Editing a minibinder against a Streptomyces LexA DNA-binding domain protein

The target was a LexA repressor DNA-binding domain-containing protein from Streptomyces.

Target sequence: MSRRATGLSLRQEAVLSVVGEWIAEHGEGPSIRWIGARVGLSSTSSVAYQLGRLEELGLISRTGRRWQTCRFHP

Starting binder sequence: SMSFEELARRAEELVQRAKRALREGRLEEAESILSEVARTELAMKNAARTKRDVKIYLKYSKLFVDLYVELEKKEAEAAAQ

Co-folded model of the target and the binder:
Amino acid sequence: MSRRATGLSLRQEAVLSVVGEWIAEHGEGPSIRWIGARVGLSSTSSVAYQLGRLEELGLISRTGRRWQTCRFHP
Amino acid sequence: SMSFEELARRAEELVQRAKRALREGRLEEAESILSEVARTELAMKNAARTKRDVKIYLKYSKLFVDLYVELEKKEAEAAAQ
Repeated sequence: MSRRATGLSLRQEAVLSVVGEWIAEHGEGPSIRWIGARVGLSSTSSVAYQLGRLEELGLISRTGRRWQTCRFHP
Repeated sequence: SMSFEELARRAEELVQRAKRALREGRLEEAESILSEVARTELAMKNAARTKRDVKIYLKYSKLFVDLYVELEKKEAEAAAQ
């Protein structure tokens, strides 16, 4: 049960943080497998779902088909 | 609005409180505190001006994710009982 001002679940916040920190350090988005390993999601489908939700909310966007092309919009 | 330095002090306080809640098994409290950590570290990102600021922001982003993973593990263990 979440009471965050952003409306994100804690899991979504964790995924967003991992993406943001990787981009700040490397200039492009991390792989789906890296994200899953970092936040403890064993399924790449689960990670892709969370990334899609964040994209729908405008917090990240992609310039190509791969999530490595994503941009962070906090 | 809070300065980057004020946000960093708040983040440290919140992280220590979250660590204590996790050690003592107060998982709902830990979840609430981690929500505040997440908001604080994002505010730090937006307030960061120097390379030093960015390094401090990254420290707290990584701490948040580590503590989130610990919380999820403890919640899973509690649910299995």

All structures and effects on binding described here were computed, and none has been checked by experiment.

1. The first candidate combined two binder edits, E41I in helix 2 and D66P in helix 3. E41 had hydrogen-bonded to target S17, and D66 had formed a salt bridge with target R38. In the predictions, the variant looked like a better binder than the start. I41 only grazed target E13, P66 made no steady contact, and the binder shifted, its S61 trading a hydrogen bond to target E21 for one to S17. These contacts did not explain the gain or show which edit supplied it. The candidate became the parent, the design on which further edits were made.

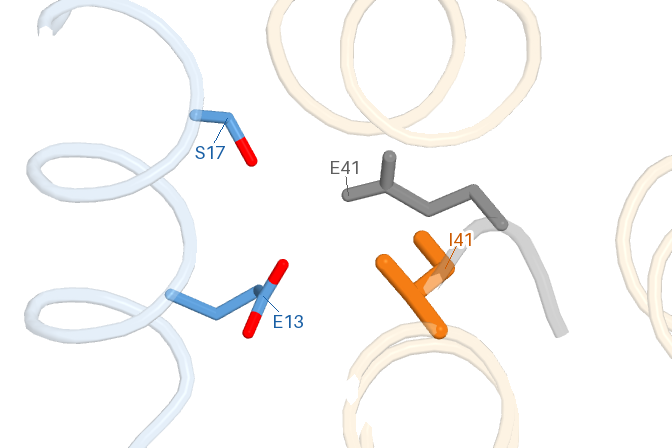
E41I beside target E13 and S17, with the old side chain in gray, the new one in orange and target residues in blue. Only one of the repeated predictions is pictured each time, with dashes for its possible hydrogen bonds; the text goes by what most predictions agree on, which may be fewer bonds.

2. R49E changed a binder loop residue with no steady contact, and K62R a helix 3 residue that rested against target E21. In a word, predicted binding was worse. R62 still lay against E21, and binder E72 even gained a salt bridge with target R11, so the contacts offered no clear reason for the decline. Neither edit was kept.

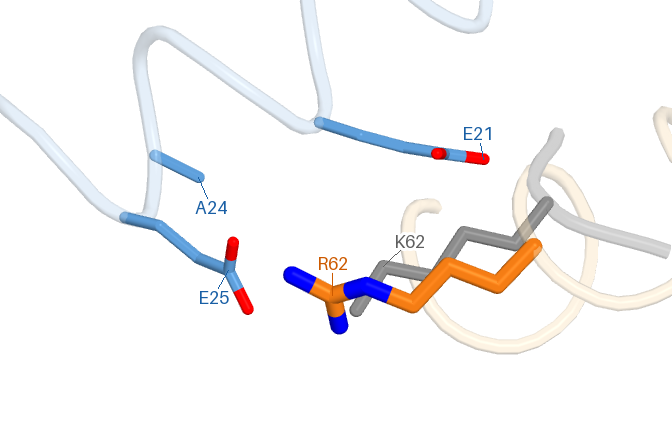
K62R with target E21, A24 and E25.

3. Y68W enlarged a helix 3 ring that had nestled against target L10, R11 and A14. The modelled affinity came out far behind the parent's. The variant could not be placed reliably on the target, which suggested that tryptophan's double ring was too bulky for this patch.

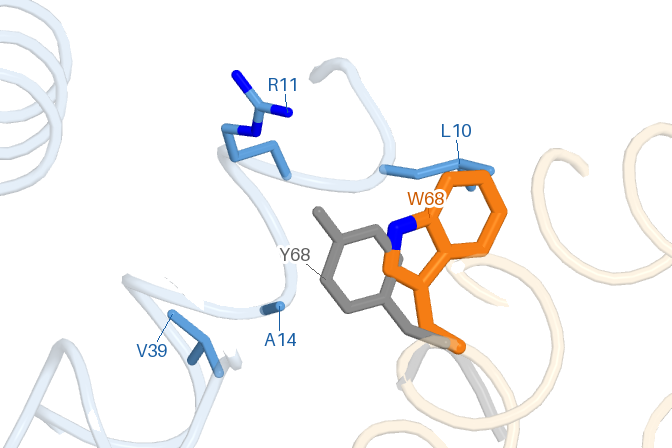
Y68W overlaid on the parent's pose, with target L10, R11, A14 and V39.

4. F64R replaced the helix 3 phenylalanine that covered target L10, E13 and A14. In the model, this looked like a far worse binder than the parent, with no dependable bound arrangement. Arginine can pair with glutamate, but a flexible, charged side chain was probably a poor substitute for a flat, nonpolar ring lying along the target helix.

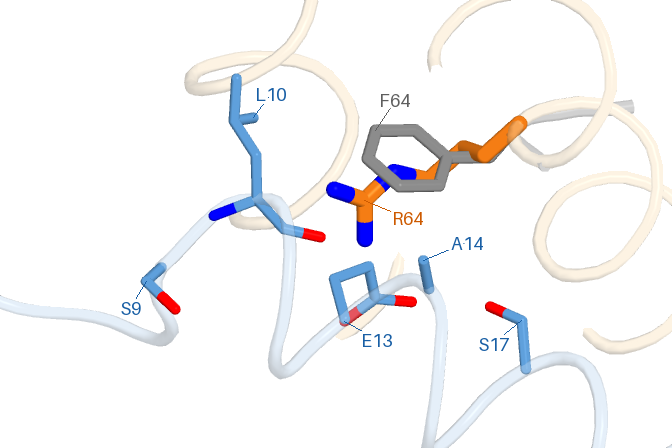
F64R overlaid on the parent's pose, with target L10, E13, A14 and S17.

5. S61Y put a tyrosine in helix 3 where serine had hydrogen-bonded to target S17. The prediction, in short, was far worse. No convincing complex emerged. Both residues carry a hydroxyl, but tyrosine holds it at the end of a large ring, for which there may have been no room.

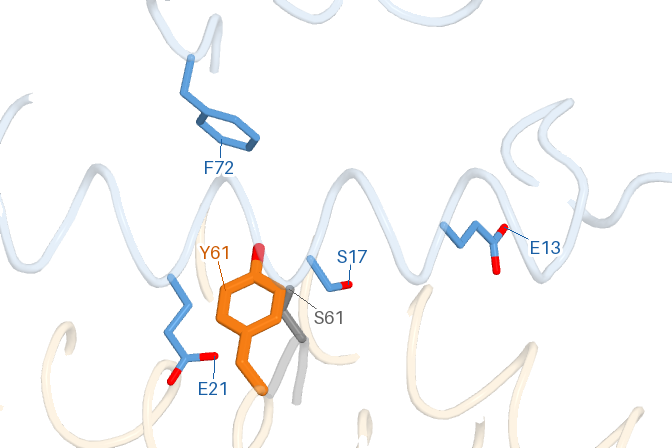
S61Y with target E13, S17, E21 and F72.

6. R49K, at the loop position without a steady partner, came with Y68N, at the tyrosine touching target L10, R11 and A14. Predicted affinity fell far behind the parent's, and the binder's placement became uncertain. Losing a broad packing surface to a small, polar amide seemed the likelier cause, although the two edits were not separated.

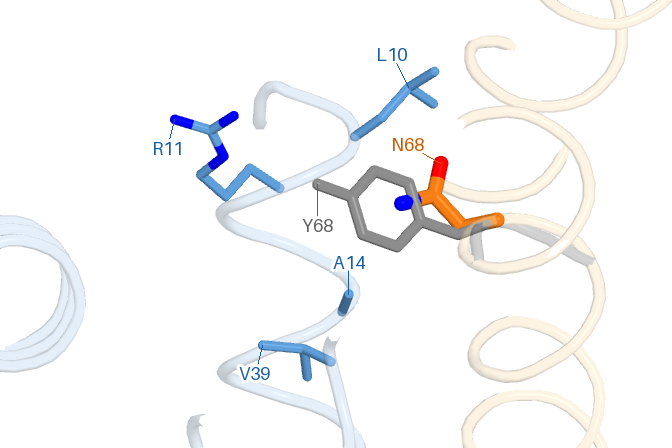
Y68N overlaid on the parent's pose, with target L10, R11, A14 and V39.

7. R49I changed the same loop residue, while F64Y added a hydroxyl to the ring over target L10, E13 and A14. The computed variant looked like a much poorer binder than the parent and had no trustworthy pose. Burying a hydroxyl without a hydrogen-bond partner is costly and could have accounted for this, but R49I could not be ruled out.

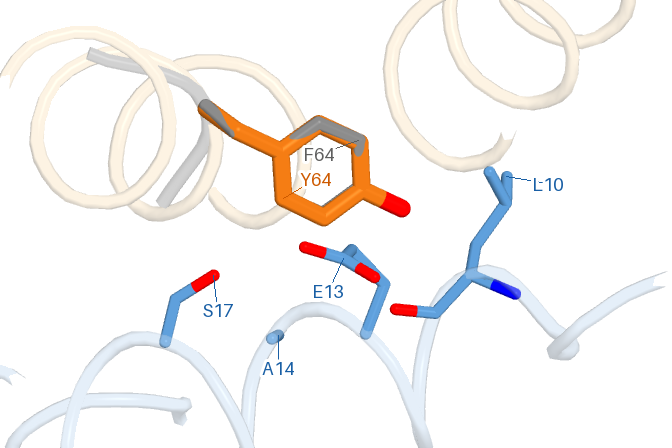
F64Y overlaid on the parent's pose, with target L10, E13, A14 and S17.

8. R39L and K45T removed two positive charges from helix 2. R39 had brushed target T6, and K45 had brushed target C70 and F72. Put briefly, expected binding was far worse. The model found no reliable way to seat the binder. Such light contacts did not explain so large a loss, and neither edit could be singled out.

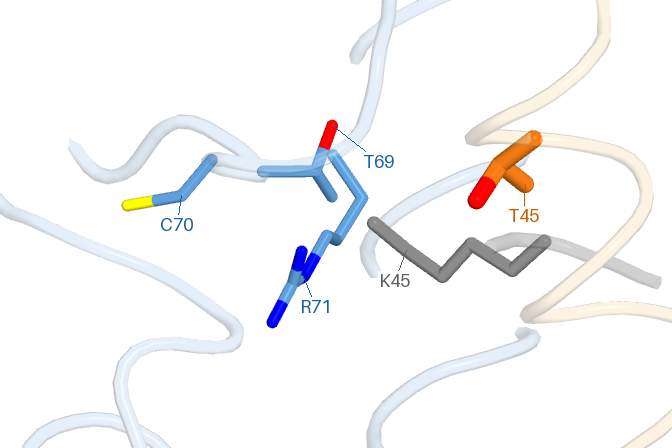
K45T with target T69, C70 and R71.

9. Y68V put a small, branched side chain in place of the ring against target L10, R11 and A14. Predicted affinity came out about even, and the parent was retained. V68 still touched target L10 and A14, while the binder shifted and brought its L58 and S61 onto target E21. Set beside the tryptophan and asparagine variants, this suggested that position 68 needed a nonpolar surface of limited bulk, with or without a ring.

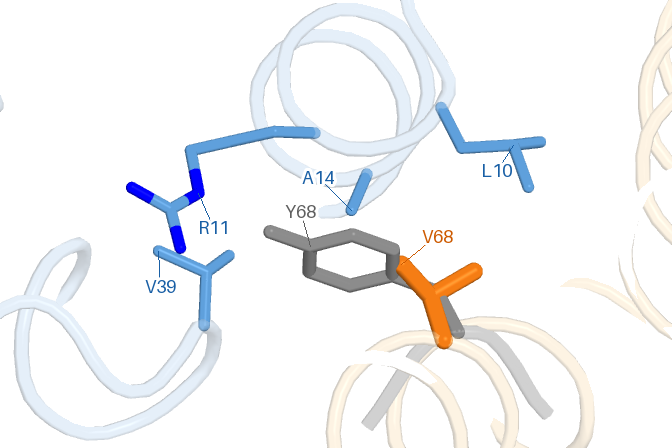
Y68V with target L10, R11, A14 and V39.

10. E31A trimmed a helix 2 glutamate that only just reached target L10. The variant looked like a worse binder than the parent in the predictions. A31 kept the faint contact, and binder K62 gained a salt bridge with target E25, so the interface left the decline unexplained.

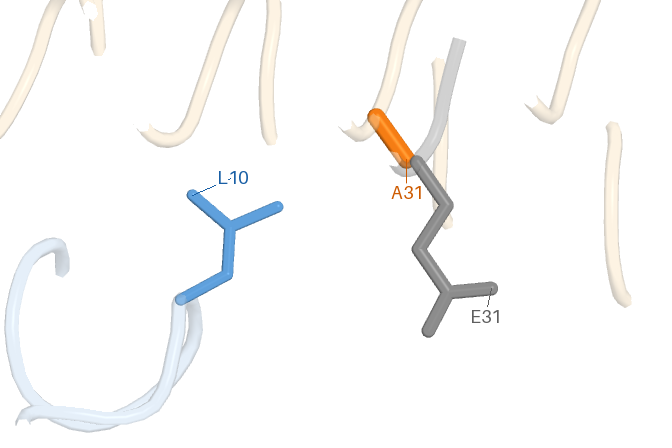
E31A with target L10.

11. P66D restored the original aspartate in helix 3, where proline had no steady target contact. In a word, the prediction was better, and this candidate became the parent. D66 regained its salt bridge with target R38, and the binder shifted so that its L58, S61 and K62 engaged target E21. The charge pair probably helped, as may have the removal of a proline, which interrupts a helix's backbone hydrogen bonds. Only E41I now differed from the start, so the net predicted gain belonged to that edit.

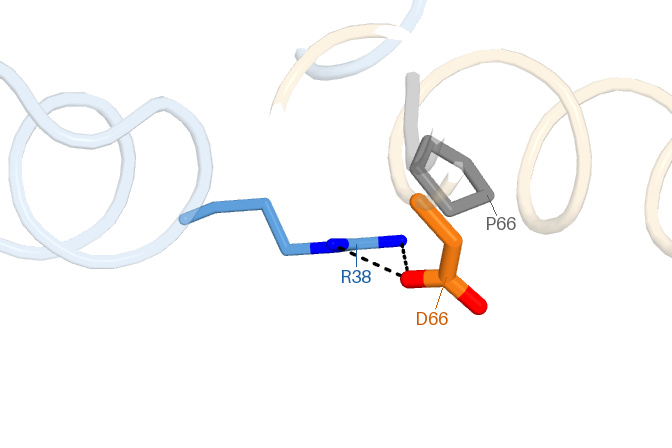
P66D with target R38.

12. E31K reversed a charge that grazed target L10, and S61H replaced the serine now hydrogen-bonded to target E21. Computed affinity came out far behind the parent's. K31 settled against target L10, while H61 touched and hydrogen-bonded to target S17 instead of E21. Given the S61Y result, crowding at position 61 was a plausible cause, though E31K may have contributed.

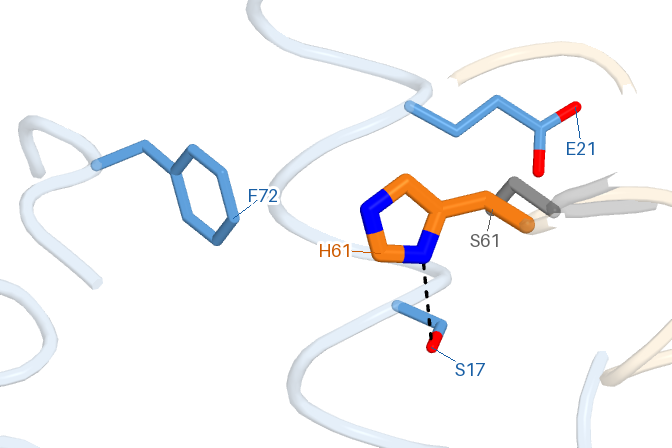
S61H with target S17, E21 and F72.

13. R39F replaced a helix 2 arginine that lightly touched target A5. As modelled, the variant looked like neither a better nor a worse binder than the parent, and it was not kept. F39 made fuller contact with A5, but extra packing near the end of the target chain apparently counted for little.

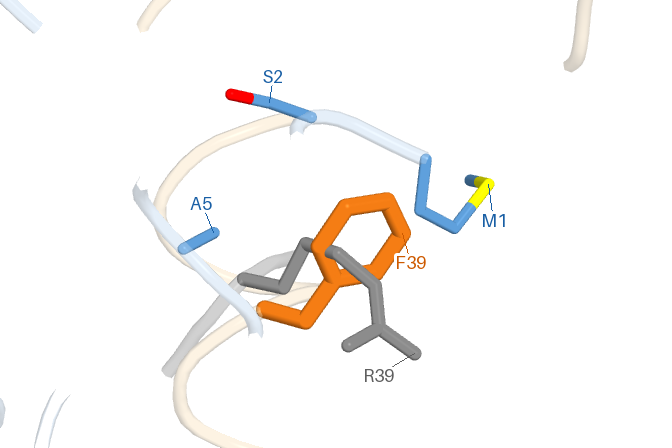
R39F with target M1, S2 and A5.

14. N46D introduced a negative charge in helix 2, where asparagine had skimmed target R71 and F72. The predicted effect, in a word, was neutral, and the parent stayed. D46 made the same glancing contacts, probably because aspartate has nearly the same size and reach as asparagine.

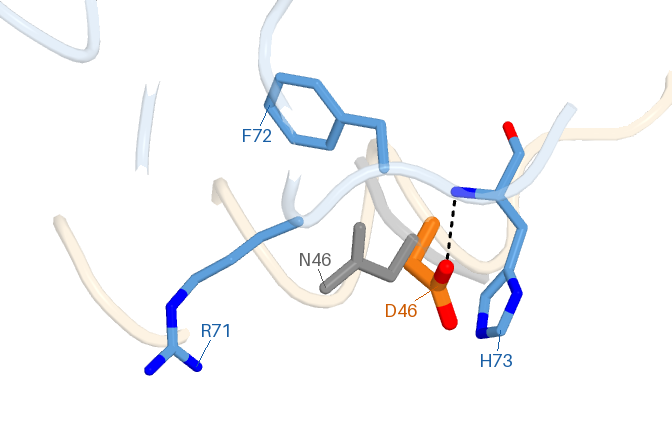
N46D with target R71, F72 and H73.

15. F64K replaced the ring that lay across target L10, E13, A14 and S17 in this parent. Expected affinity dropped far behind, and no bound pose could be trusted. As with arginine, the likely problem was exchanging a broad hydrophobic contact for a charge that prefers water.

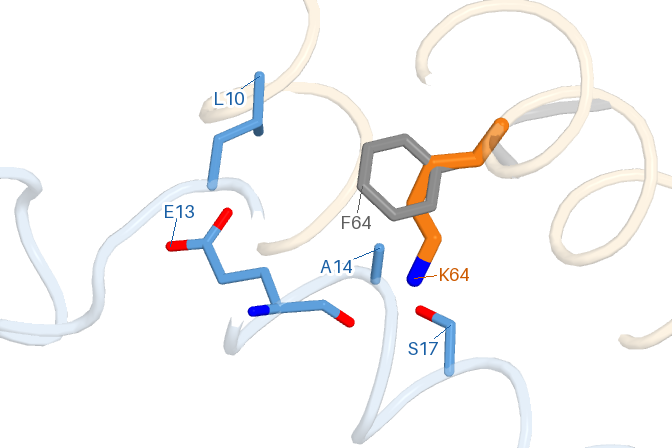
F64K overlaid on the parent's pose, with target L10, E13, A14 and S17.

16. K62I removed a lysine that formed salt bridges with target E21 and E25 and a backbone hydrogen bond with target R38. In the model, the variant looked like a far worse binder than the parent. I62 lay against target E21 and made a backbone hydrogen bond to it, but could not pair with either acid. Lost charge pairing probably mattered, although the decline with R49E and K62R together left open whether any positive residue would do.

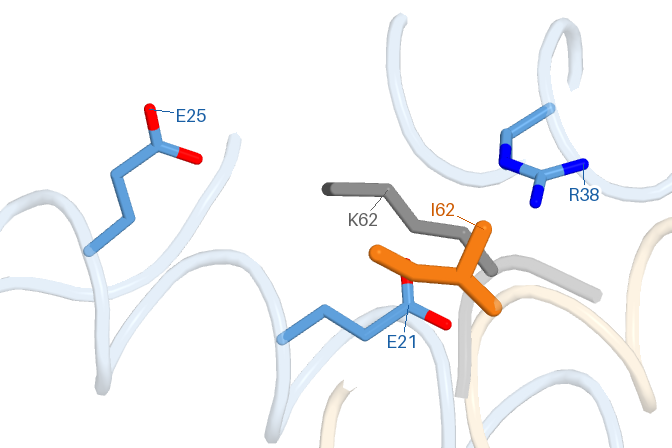
K62I with target E21, E25 and R38.

17. N46R lengthened the helix 2 residue that skimmed target R71 and F72. Summed up in a word, predicted binding was better, and the candidate became the parent. R46 reached target P74, binder K45 also met P74, and binder L42 settled against target L16 and P74. Since the short, acidic aspartate had been neutral and no new salt bridge appeared, arginine's reach seemed a likelier explanation than its charge.

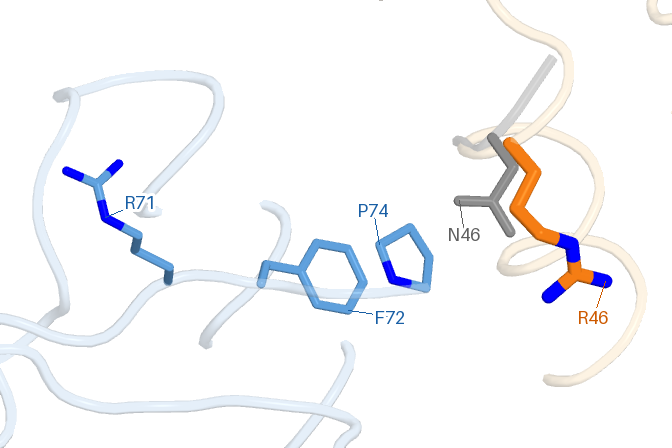
N46R with target R71, F72 and P74.

18. L58I and F64P both altered helix 3. L58 had rested on target E21 and E25, and F64 on target L10, E13, A14 and S17. Modelled affinity came out far behind the parent's, with no credible placement of the binder. Proline removed the ring and may have kinked the helix, making it the stronger suspect, but L58I was never tried alone.

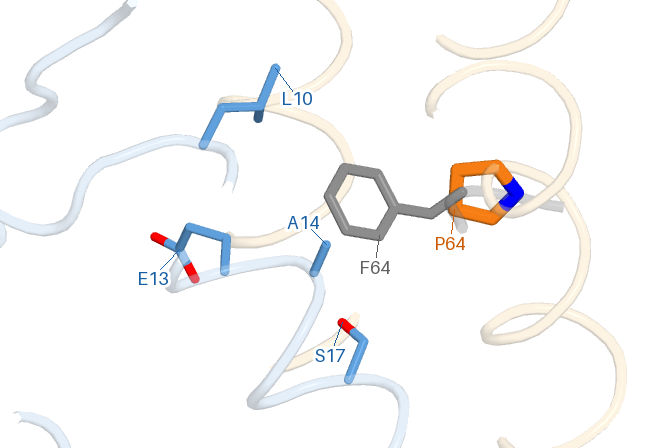
F64P overlaid on the parent's pose, with target L10, E13, A14 and S17.

19. S35Q extended a helix 2 serine in slight contact with target L10. The variant looked like a worse binder than the parent in the predictions and was dropped. Q35 still only grazed L10. Helix 3 gained contacts with target E21 and A24, but binder L42 lost target L16 and P74, and binder K45 lost P74. Loosening that patch may have outweighed the gains.

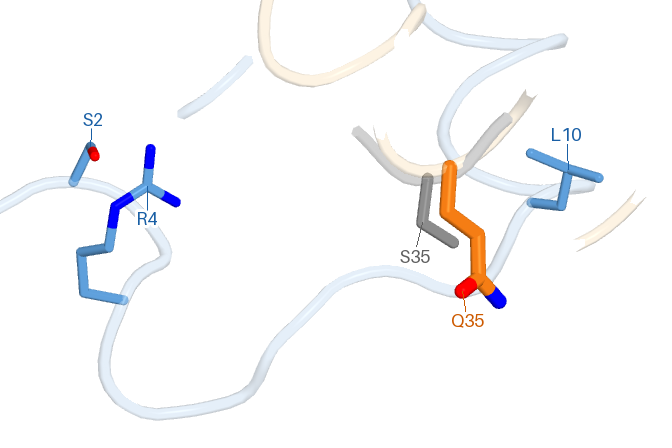
S35Q with target S2, R4 and L10.

The best design overall was candidate 17, which carried E41I and N46R and was predicted to bind far better than the start, with a confidently modelled interface.

Final binder sequence: SMSFEELARRAEELVQRAKRALREGRLEEAESILSEVARTILAMKRAARTKRDVKIYLKYSKLFVDLYVELEKKEAEAAAQ

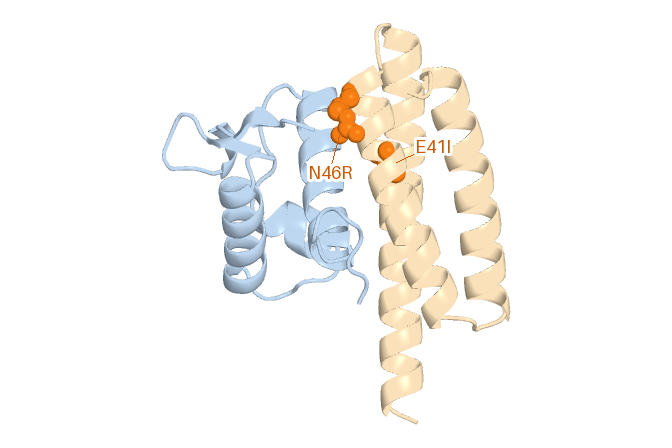
The final complex, with the target in pale blue, the binder in pale orange and the side chains changed by E41I and N46R as orange spheres.

Against this target, the predictions favored a binder whose helix 3 combined a nonpolar center with matching charges. Binder F64 covered target L10, E13, A14 and S17, and every candidate that replaced it fared far worse. Binder Y68 met target L10, R11, A14 and V39, though valine served about as well. Binder V65 and V69, never edited, extended the packing to target V18, R38 and V39. Around this center, the models favored a small serine at 61, lysine at 62 for target E21 and E25, and aspartate at 66 for target R38, while binder E72 paired with target R11. On helix 2, they preferred isoleucine to glutamate at 41, and a long arginine at 46 that joined binder L42 and K45 against target P74.

The predictions argued against charge at binder position 64, tryptophan at 68, a bulky ring at 61, isoleucine at 62 and proline within helix 3. Paired edits also cast doubt on tyrosine at 64 and asparagine at 68. Even lightly engaged positions called for care, since alanine at 31 and glutamine at 35 each weakened predicted binding.